# Mutating a minibinder against a Runella PIN-family protein

The target, a putative PIN-family toxin of a toxin-antitoxin system from unclassified Runella: MIRVIIDPNLIASVLIGGITRERFVELTYHLDTIEFLYCDQLIKEIRSFPRKNYFKTKGVDAASVKTFLGYFQGFAVKVIVTSQVKIGRDRNDHYLLSLARDGRATYLITGDPDLLQLQNYATTEIVSMKKFIDILEEIW

The starting binder, 67 residues long: MSEREEYAINLRLWLIIQGLKNGNMSEREREIYLKELKKLKKIFPDTFKKFFDYFFDDDDDDEDDEQ

The site is mostly helical. The binder's first helix lays Leu11 against target Phe24, Phe68, Tyr71, Phe72 and Phe75, while its second helix reaches target Tyr29. All structures and binding outcomes here come from computation, not measurement.

Each design mutates the parent sequence, the best so far. Residues belong to the binder unless labelled as the target's.

## Design 1: p.Tyr7Met, p.Glu36Arg

Tyr7, in helix 1, contacts target Tyr71, Gly74 and Phe75; Glu36, in helix 2, hydrogen-bonds to target Tyr29. Predicted binding is essentially unchanged, so the parent stays. Met7 loses target Phe75, while Arg36 trades the hydrogen bond for a salt bridge to target Glu22, perhaps balancing the losses.

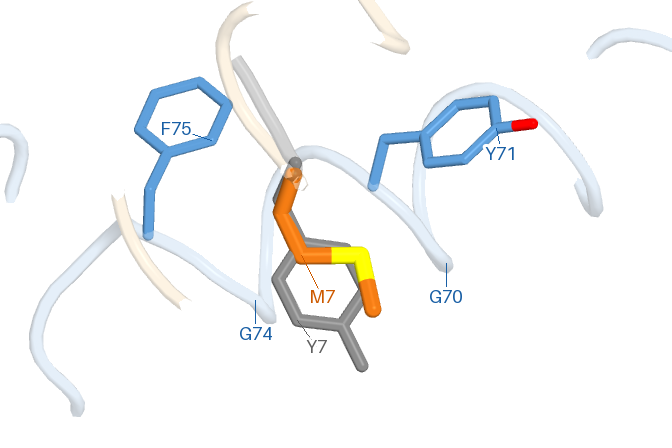
p.Tyr7Met near target Tyr71, Gly74 and Phe75, with the old side chain gray, the new orange and target residues blue. Only one of the repeated predictions is pictured each time, with dashes for its possible hydrogen bonds; the text follows the consensus of the predictions, so the two can differ.

## Design 2: p.Ala8Met, p.Leu40Thr

Ala8 touches target Phe75, and Leu40 grazes target Tyr29. The design ranks level with the parent and is set aside. Met8 additionally reaches target Thr28 and Leu31, while Thr40 makes no lasting contact.

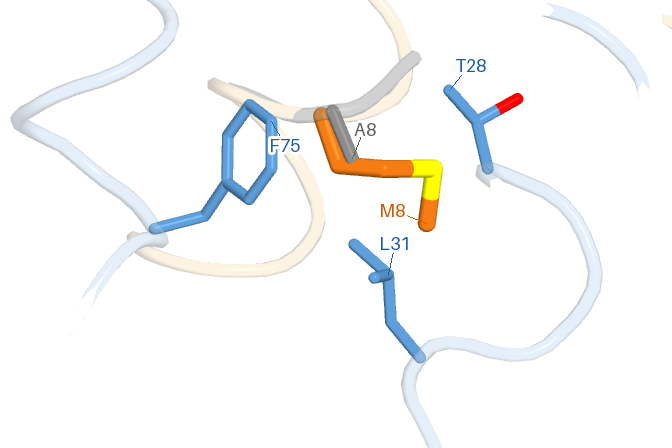
p.Ala8Met with target Thr28, Leu31 and Phe75.

## Design 3: p.Arg4Leu, p.Ala8Met

Arg4 hydrogen-bonds to the target's Leu31 backbone and, like Ala8, touches target Phe75. Predicted binding is weaker. Leu4 keeps only the ring contact, and Met8 behaves as before, which points toward position 4 without isolating it.

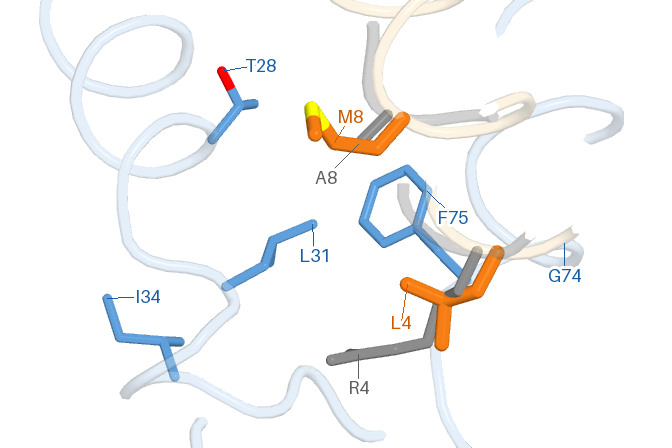
p.Arg4Leu and p.Ala8Met near target Thr28, Leu31 and Phe75.

## Design 4: p.Arg4Tyr, p.Leu11Gln

Arg4 meets target Leu31 and Phe75, while Leu11 occupies the target's aromatic cluster. This pair ranks far lower, and the binder cannot be placed reliably. Burying a polar amide among those rings is plausibly costly, though Tyr4 may contribute.

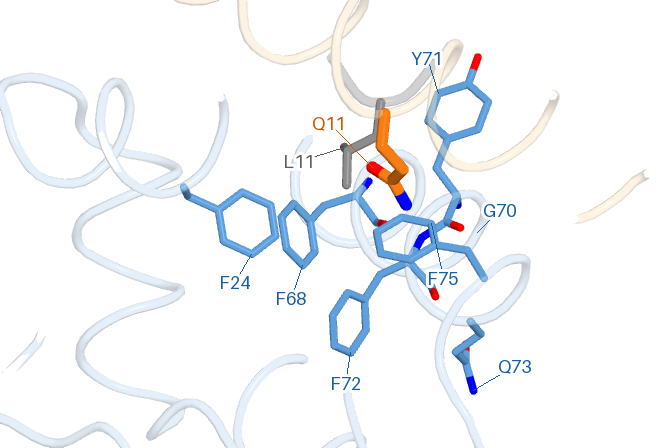
p.Leu11Gln laid onto the parent's pose, among target Phe24, Phe68, Tyr71, Phe72 and Phe75.

## Design 5: p.Arg4Phe, p.Leu11Ile

Arg4 and Leu11, which share target Phe75, now both receive hydrophobic replacements. These are expected to reduce affinity. Ile11 retains leucine's partners, but Phe4 lacks the hydrogen bond and Ala8 loses target Phe75. Isoleucine's branching near the backbone may also fit less well.

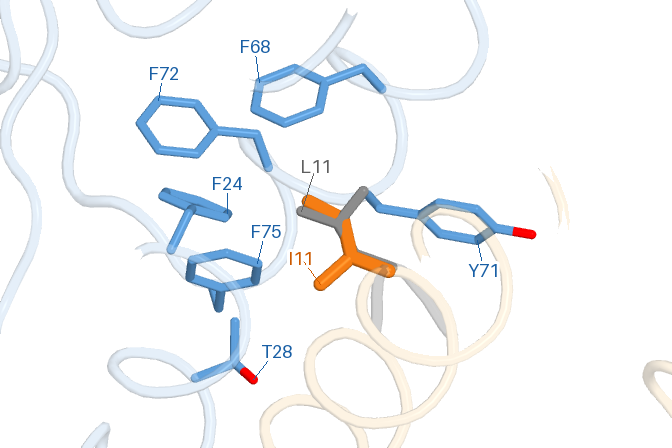
p.Leu11Ile among target Phe24, Phe68, Tyr71, Phe72 and Phe75.

## Design 6: p.Arg4Lys, p.Trp14Phe, p.Gln18Lys

Along helix 1, Arg4 bonds to target Leu31; Trp14 contacts target Leu15, Ser64, Thr67, Phe68 and Tyr71; and Gln18 brushes target Arg21. Predicted binding is stronger, and this becomes the parent sequence.

Lys4 keeps only target Phe75, and Phe14 releases target Leu15. Lys18 takes over that leucine and hydrogen-bonds to the target's Ser64 and Gly59 backbone. Lysine's long hydrocarbon stem and donor tip could explain the gain, but no mutation is tested alone.

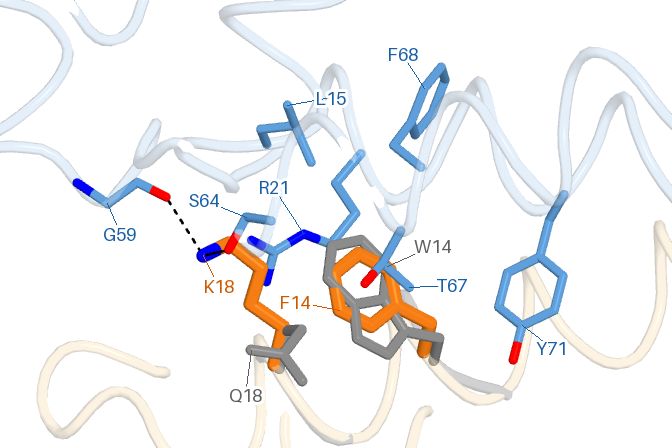
p.Trp14Phe and p.Gln18Lys near target Leu15, Gly59, Ser64 and Phe68.

## Design 7: p.Asn10Asp, p.Arg12Ile

Asn10 touches target Tyr71. Arg12 lies across target Val25, Thr28 and Tyr29, hydrogen-bonding to that threonine's side chain and backbone. The design ranks lower. Both replacements keep their neighbors, but Ile12 cannot form those bonds, and Phe14 and Lys18 lose hydrophobic contacts. Either loss could matter.

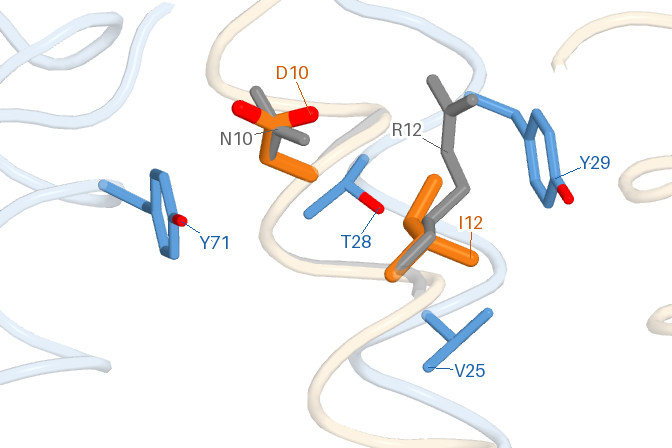
p.Asn10Asp and p.Arg12Ile with target Val25, Thr28, Tyr29 and Tyr71.

## Design 8: p.Arg12Ile, p.Glu36Ile, p.Phe52Met

Arg12 bonds to target Thr28 and Glu36 to target Tyr29; Phe52, in helix 3, has no stable target partner. The ranking hardly moves, and the parent stays. Ile12 touches only target Thr28, Ile36 skims target Val25, and Ala8 gains target Leu31. The accompanying mutations may offset the loss of arginine.

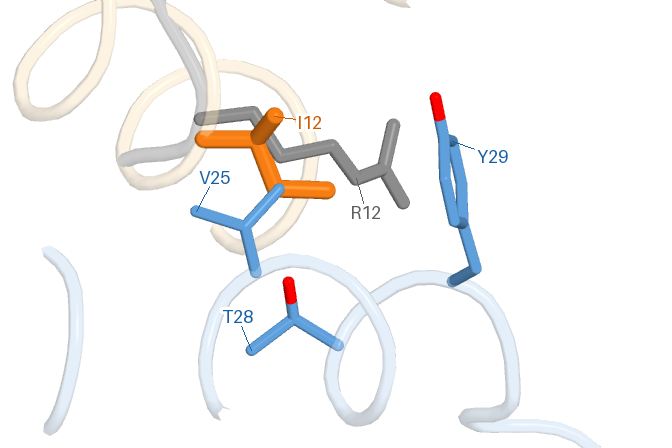
p.Arg12Ile with target Val25, Thr28 and Tyr29.

## Design 9: p.Leu40Ile, p.Ile43Arg

In helix 2, Leu40 grazes target Tyr29 and Ile43 makes no persistent contact. The mutations are expected to enhance affinity, and both carry forward. The contacts do not explain why: neither position gains a partner, while Tyr33 and Phe55 lose packing.

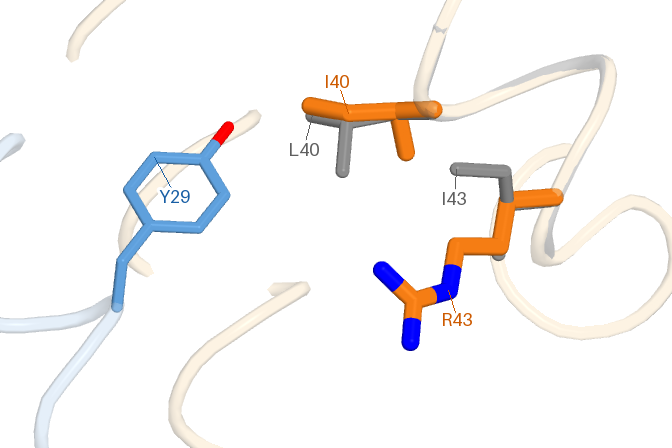
p.Leu40Ile and p.Ile43Arg with target Tyr29.

## Design 10: p.Lys4Met, p.Arg12Leu

Lys4 rests against target Phe75, and Arg12 bonds to target Thr28. Predicted binding weakens. Both replacements preserve the packing, so the missing hydrogen bonds or positive charges are likely causes.

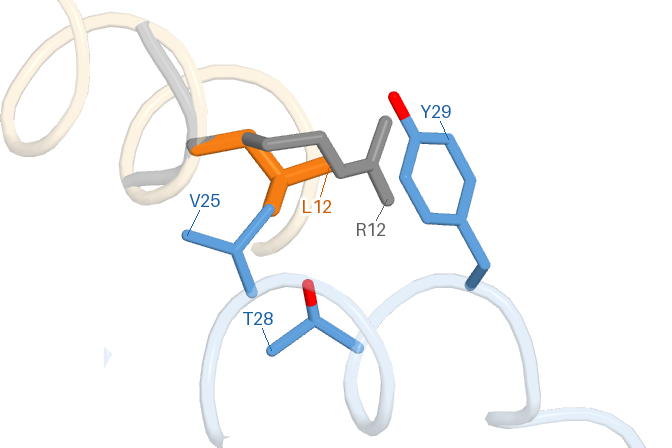
p.Arg12Leu with target Val25, Thr28 and Tyr29.

## Design 11: p.Phe14Tyr, p.Leu15Phe, p.Ile40Val

Phe14 contacts target Ser64, Thr67, Phe68 and Tyr71; Leu15 meets target Val14, Arg21, Phe24 and Val25; Ile40 brushes target Tyr29. The combination ranks lower. Tyr14 loses target Ser64 and Phe68, Phe15 exchanges target Phe24 for Phe68, and Val40 disengages. Leu11, Arg12 and Lys18 also shed contacts, suggesting that added bulk unsettles helix 1.

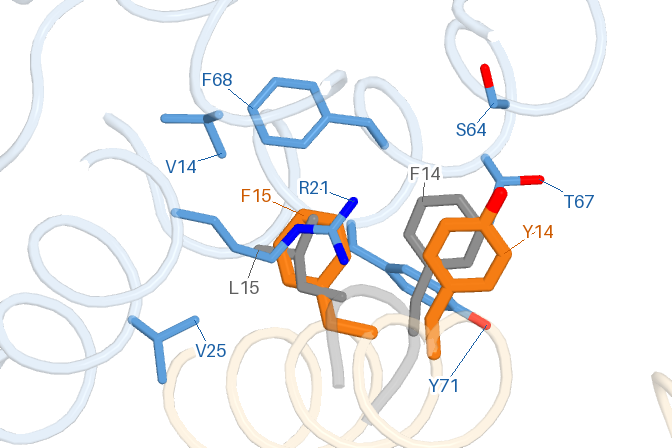
p.Phe14Tyr and p.Leu15Phe near target Val14, Val25, Phe68 and Tyr71.

## Design 12: p.Arg12Ile, p.Lys18Glu

Arg12 hydrogen-bonds to target Thr28, and Lys18 to target Gly59 and Ser64. Replacing both is expected to reduce affinity. Ile12 only packs, and Glu18 just skims target Arg21 and Ser64. Neither side chain can donate a hydrogen bond to a backbone carbonyl, a plausible reason for the drop.

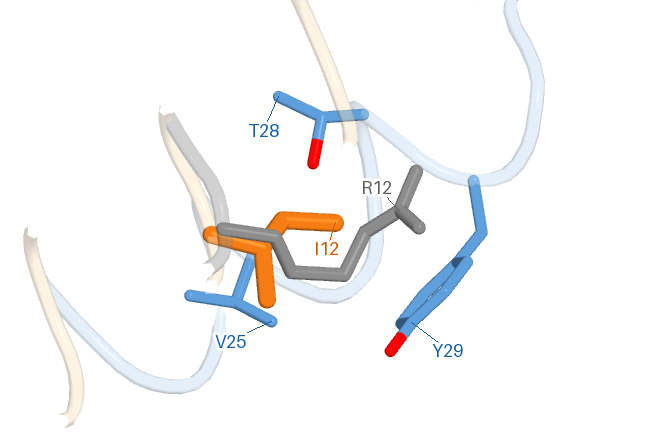
p.Arg12Ile beside target Val25, Thr28 and Tyr29.

## Design 13: p.Leu11Trp, p.Arg12Trp

Leu11 sits in the aromatic cluster, next to Arg12 on target Thr28. Predicted binding is much weaker. The binder shifts: Trp11 loses target Phe72 and Phe75, and Trp12 hydrogen-bonds to target Tyr29 instead. The large rings probably displace the helix, at a cost that a new salt bridge from Lys4 to target Glu35 does not repay.

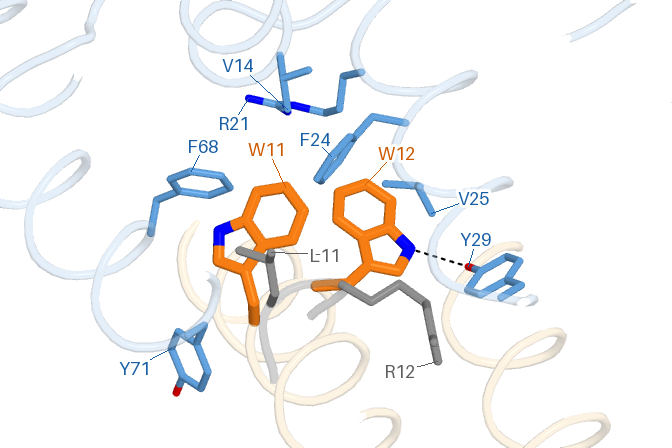
p.Leu11Trp and p.Arg12Trp near target Phe24, Tyr29, Phe68 and Tyr71.

## Design 14: p.Lys4Phe, p.Leu11Trp, p.Phe51Met

Lys4 and Leu11 both touch target Phe75, while Phe51 grazes target Tyr71. The design ranks far lower, with no dependable binding arrangement. Trp11, shared with the previous design, is the main suspect.

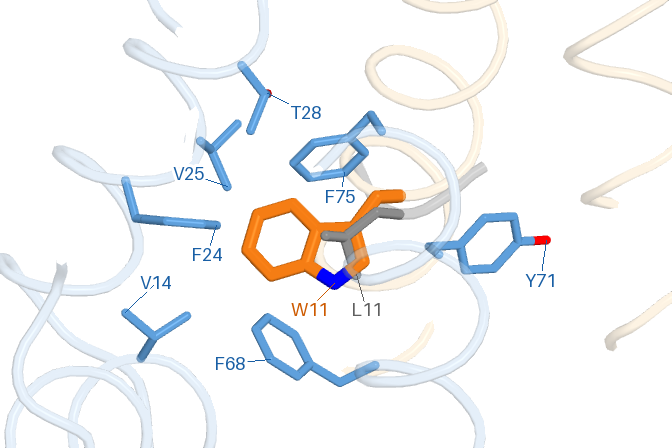
p.Leu11Trp with target Phe24, Phe68, Tyr71 and Phe75.

## Design 15: p.Tyr7Ile, p.Phe55Ser

Tyr7 covers target Tyr71, Gly74 and Phe75; Phe55 lightly meets target Thr67 and Tyr71. Predicted binding is similar, leaving the parent in place. Ile7 loses target Phe75, Leu11 loses target Phe72, and Ser55 disengages. Neither replaced ring appears essential.

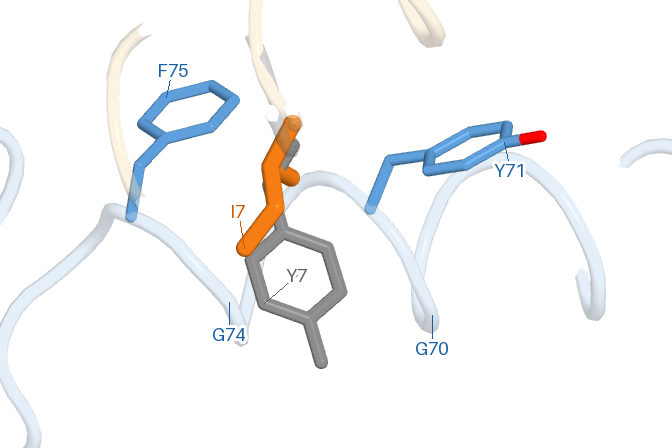
p.Tyr7Ile near target Tyr71, Gly74 and Phe75.

## Design 16: p.Ile32Leu, p.Glu36Ile

Ile32 lacks a consistent target partner, and Glu36 bonds to target Tyr29. This pair ranks higher and joins the parent sequence. Leu32 reaches target Glu22, Tyr33 regains target Arg21, and Ile36 only brushes target Tyr29. Helix 2 may sit better, and the glutamate's hydrogen bond seems dispensable.

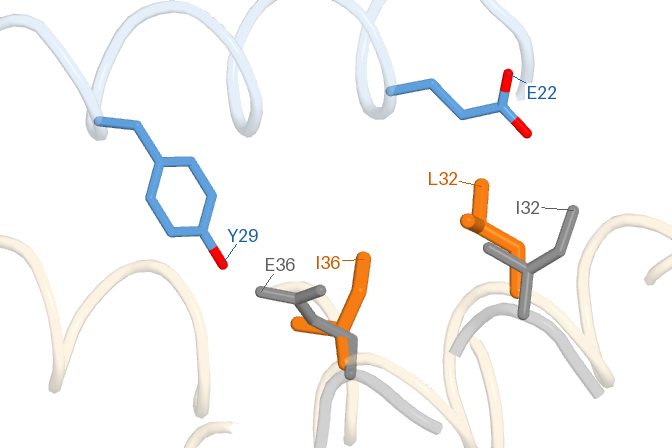
p.Ile32Leu and p.Glu36Ile with target Glu22 and Tyr29.

## Design 17: p.Glu29Gln, p.Lys39Asp

Glu29 lies near the similarly charged target Glu22; Lys39 has no lasting target contact. Predicted binding strengthens, and both mutations are kept. Gln29 hydrogen-bonds to the target's Glu22 and Gly18 backbone, Tyr33 bonds to the target's Glu22 backbone, and Ile16 gains target Val25. Asp39 remains unengaged, so exchanging repulsion for hydrogen bonds is the likelier explanation, though it is not isolated.

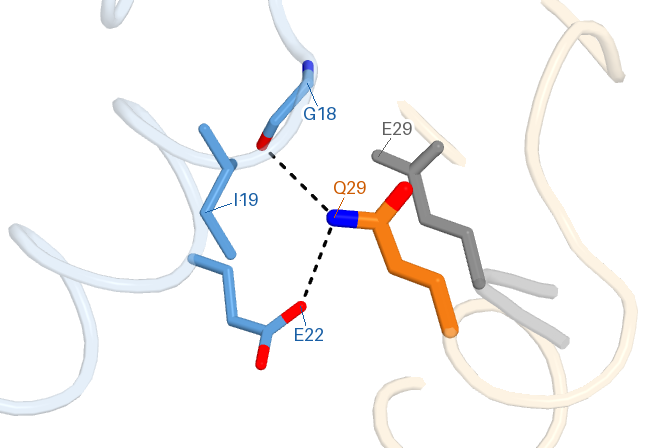
p.Glu29Gln with target Gly18, Ile19 and Glu22.

## The final design

The best sequence overall is that of design 17: MSEKEEYAINLRLFLIIKGLKNGNMSERQRELYLKILKDIKKRFPDTFKKFFDYFFDDDDDDEDDEQ

It carries p.Arg4Lys, p.Trp14Phe, p.Gln18Lys, p.Glu29Gln, p.Ile32Leu, p.Glu36Ile, p.Lys39Asp, p.Leu40Ile and p.Ile43Arg. It ranks far higher than the start, with a confidently predicted interface.

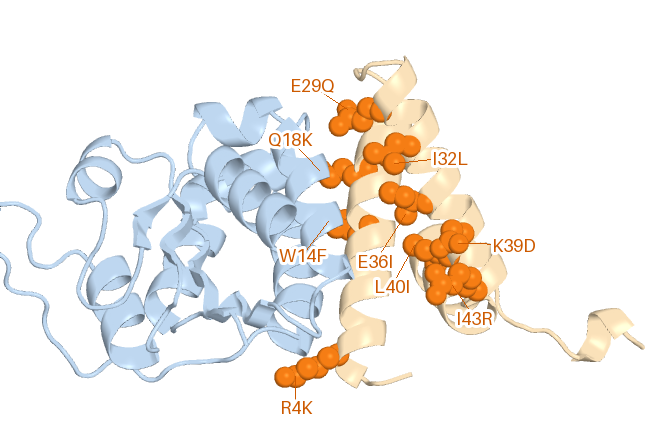
The final complex, with the target pale blue, the binder pale orange and mutated side chains as orange spheres.

## What this target wants

The predictions favor a hydrophobic face of moderate bulk on helix 1: Leu11 in the target's aromatic cluster, supported by Phe14 and Leu15. Designs with glutamine or tryptophan at position 11 fare worst, and the one with isoleucine also falls, although each includes other mutations.

Around that face, the predictions favor long, positively charged hydrogen-bond donors: Arg12 for target Thr28, and Lys18 for target Gly59 and Ser64. Position 4 accepts arginine or lysine, whereas every design with a hydrophobic or aromatic residue there ranks lower. Position 7 appears more tolerant.

On helix 2, the favored arrangement surrounds target Glu22 with neutral Gln29, Leu32, Tyr33 and a salt bridge from Arg28. The predictions argue against placing an acid beside that glutamate, crowding the aromatic cluster, or trading the donors on helix 1 for packing alone.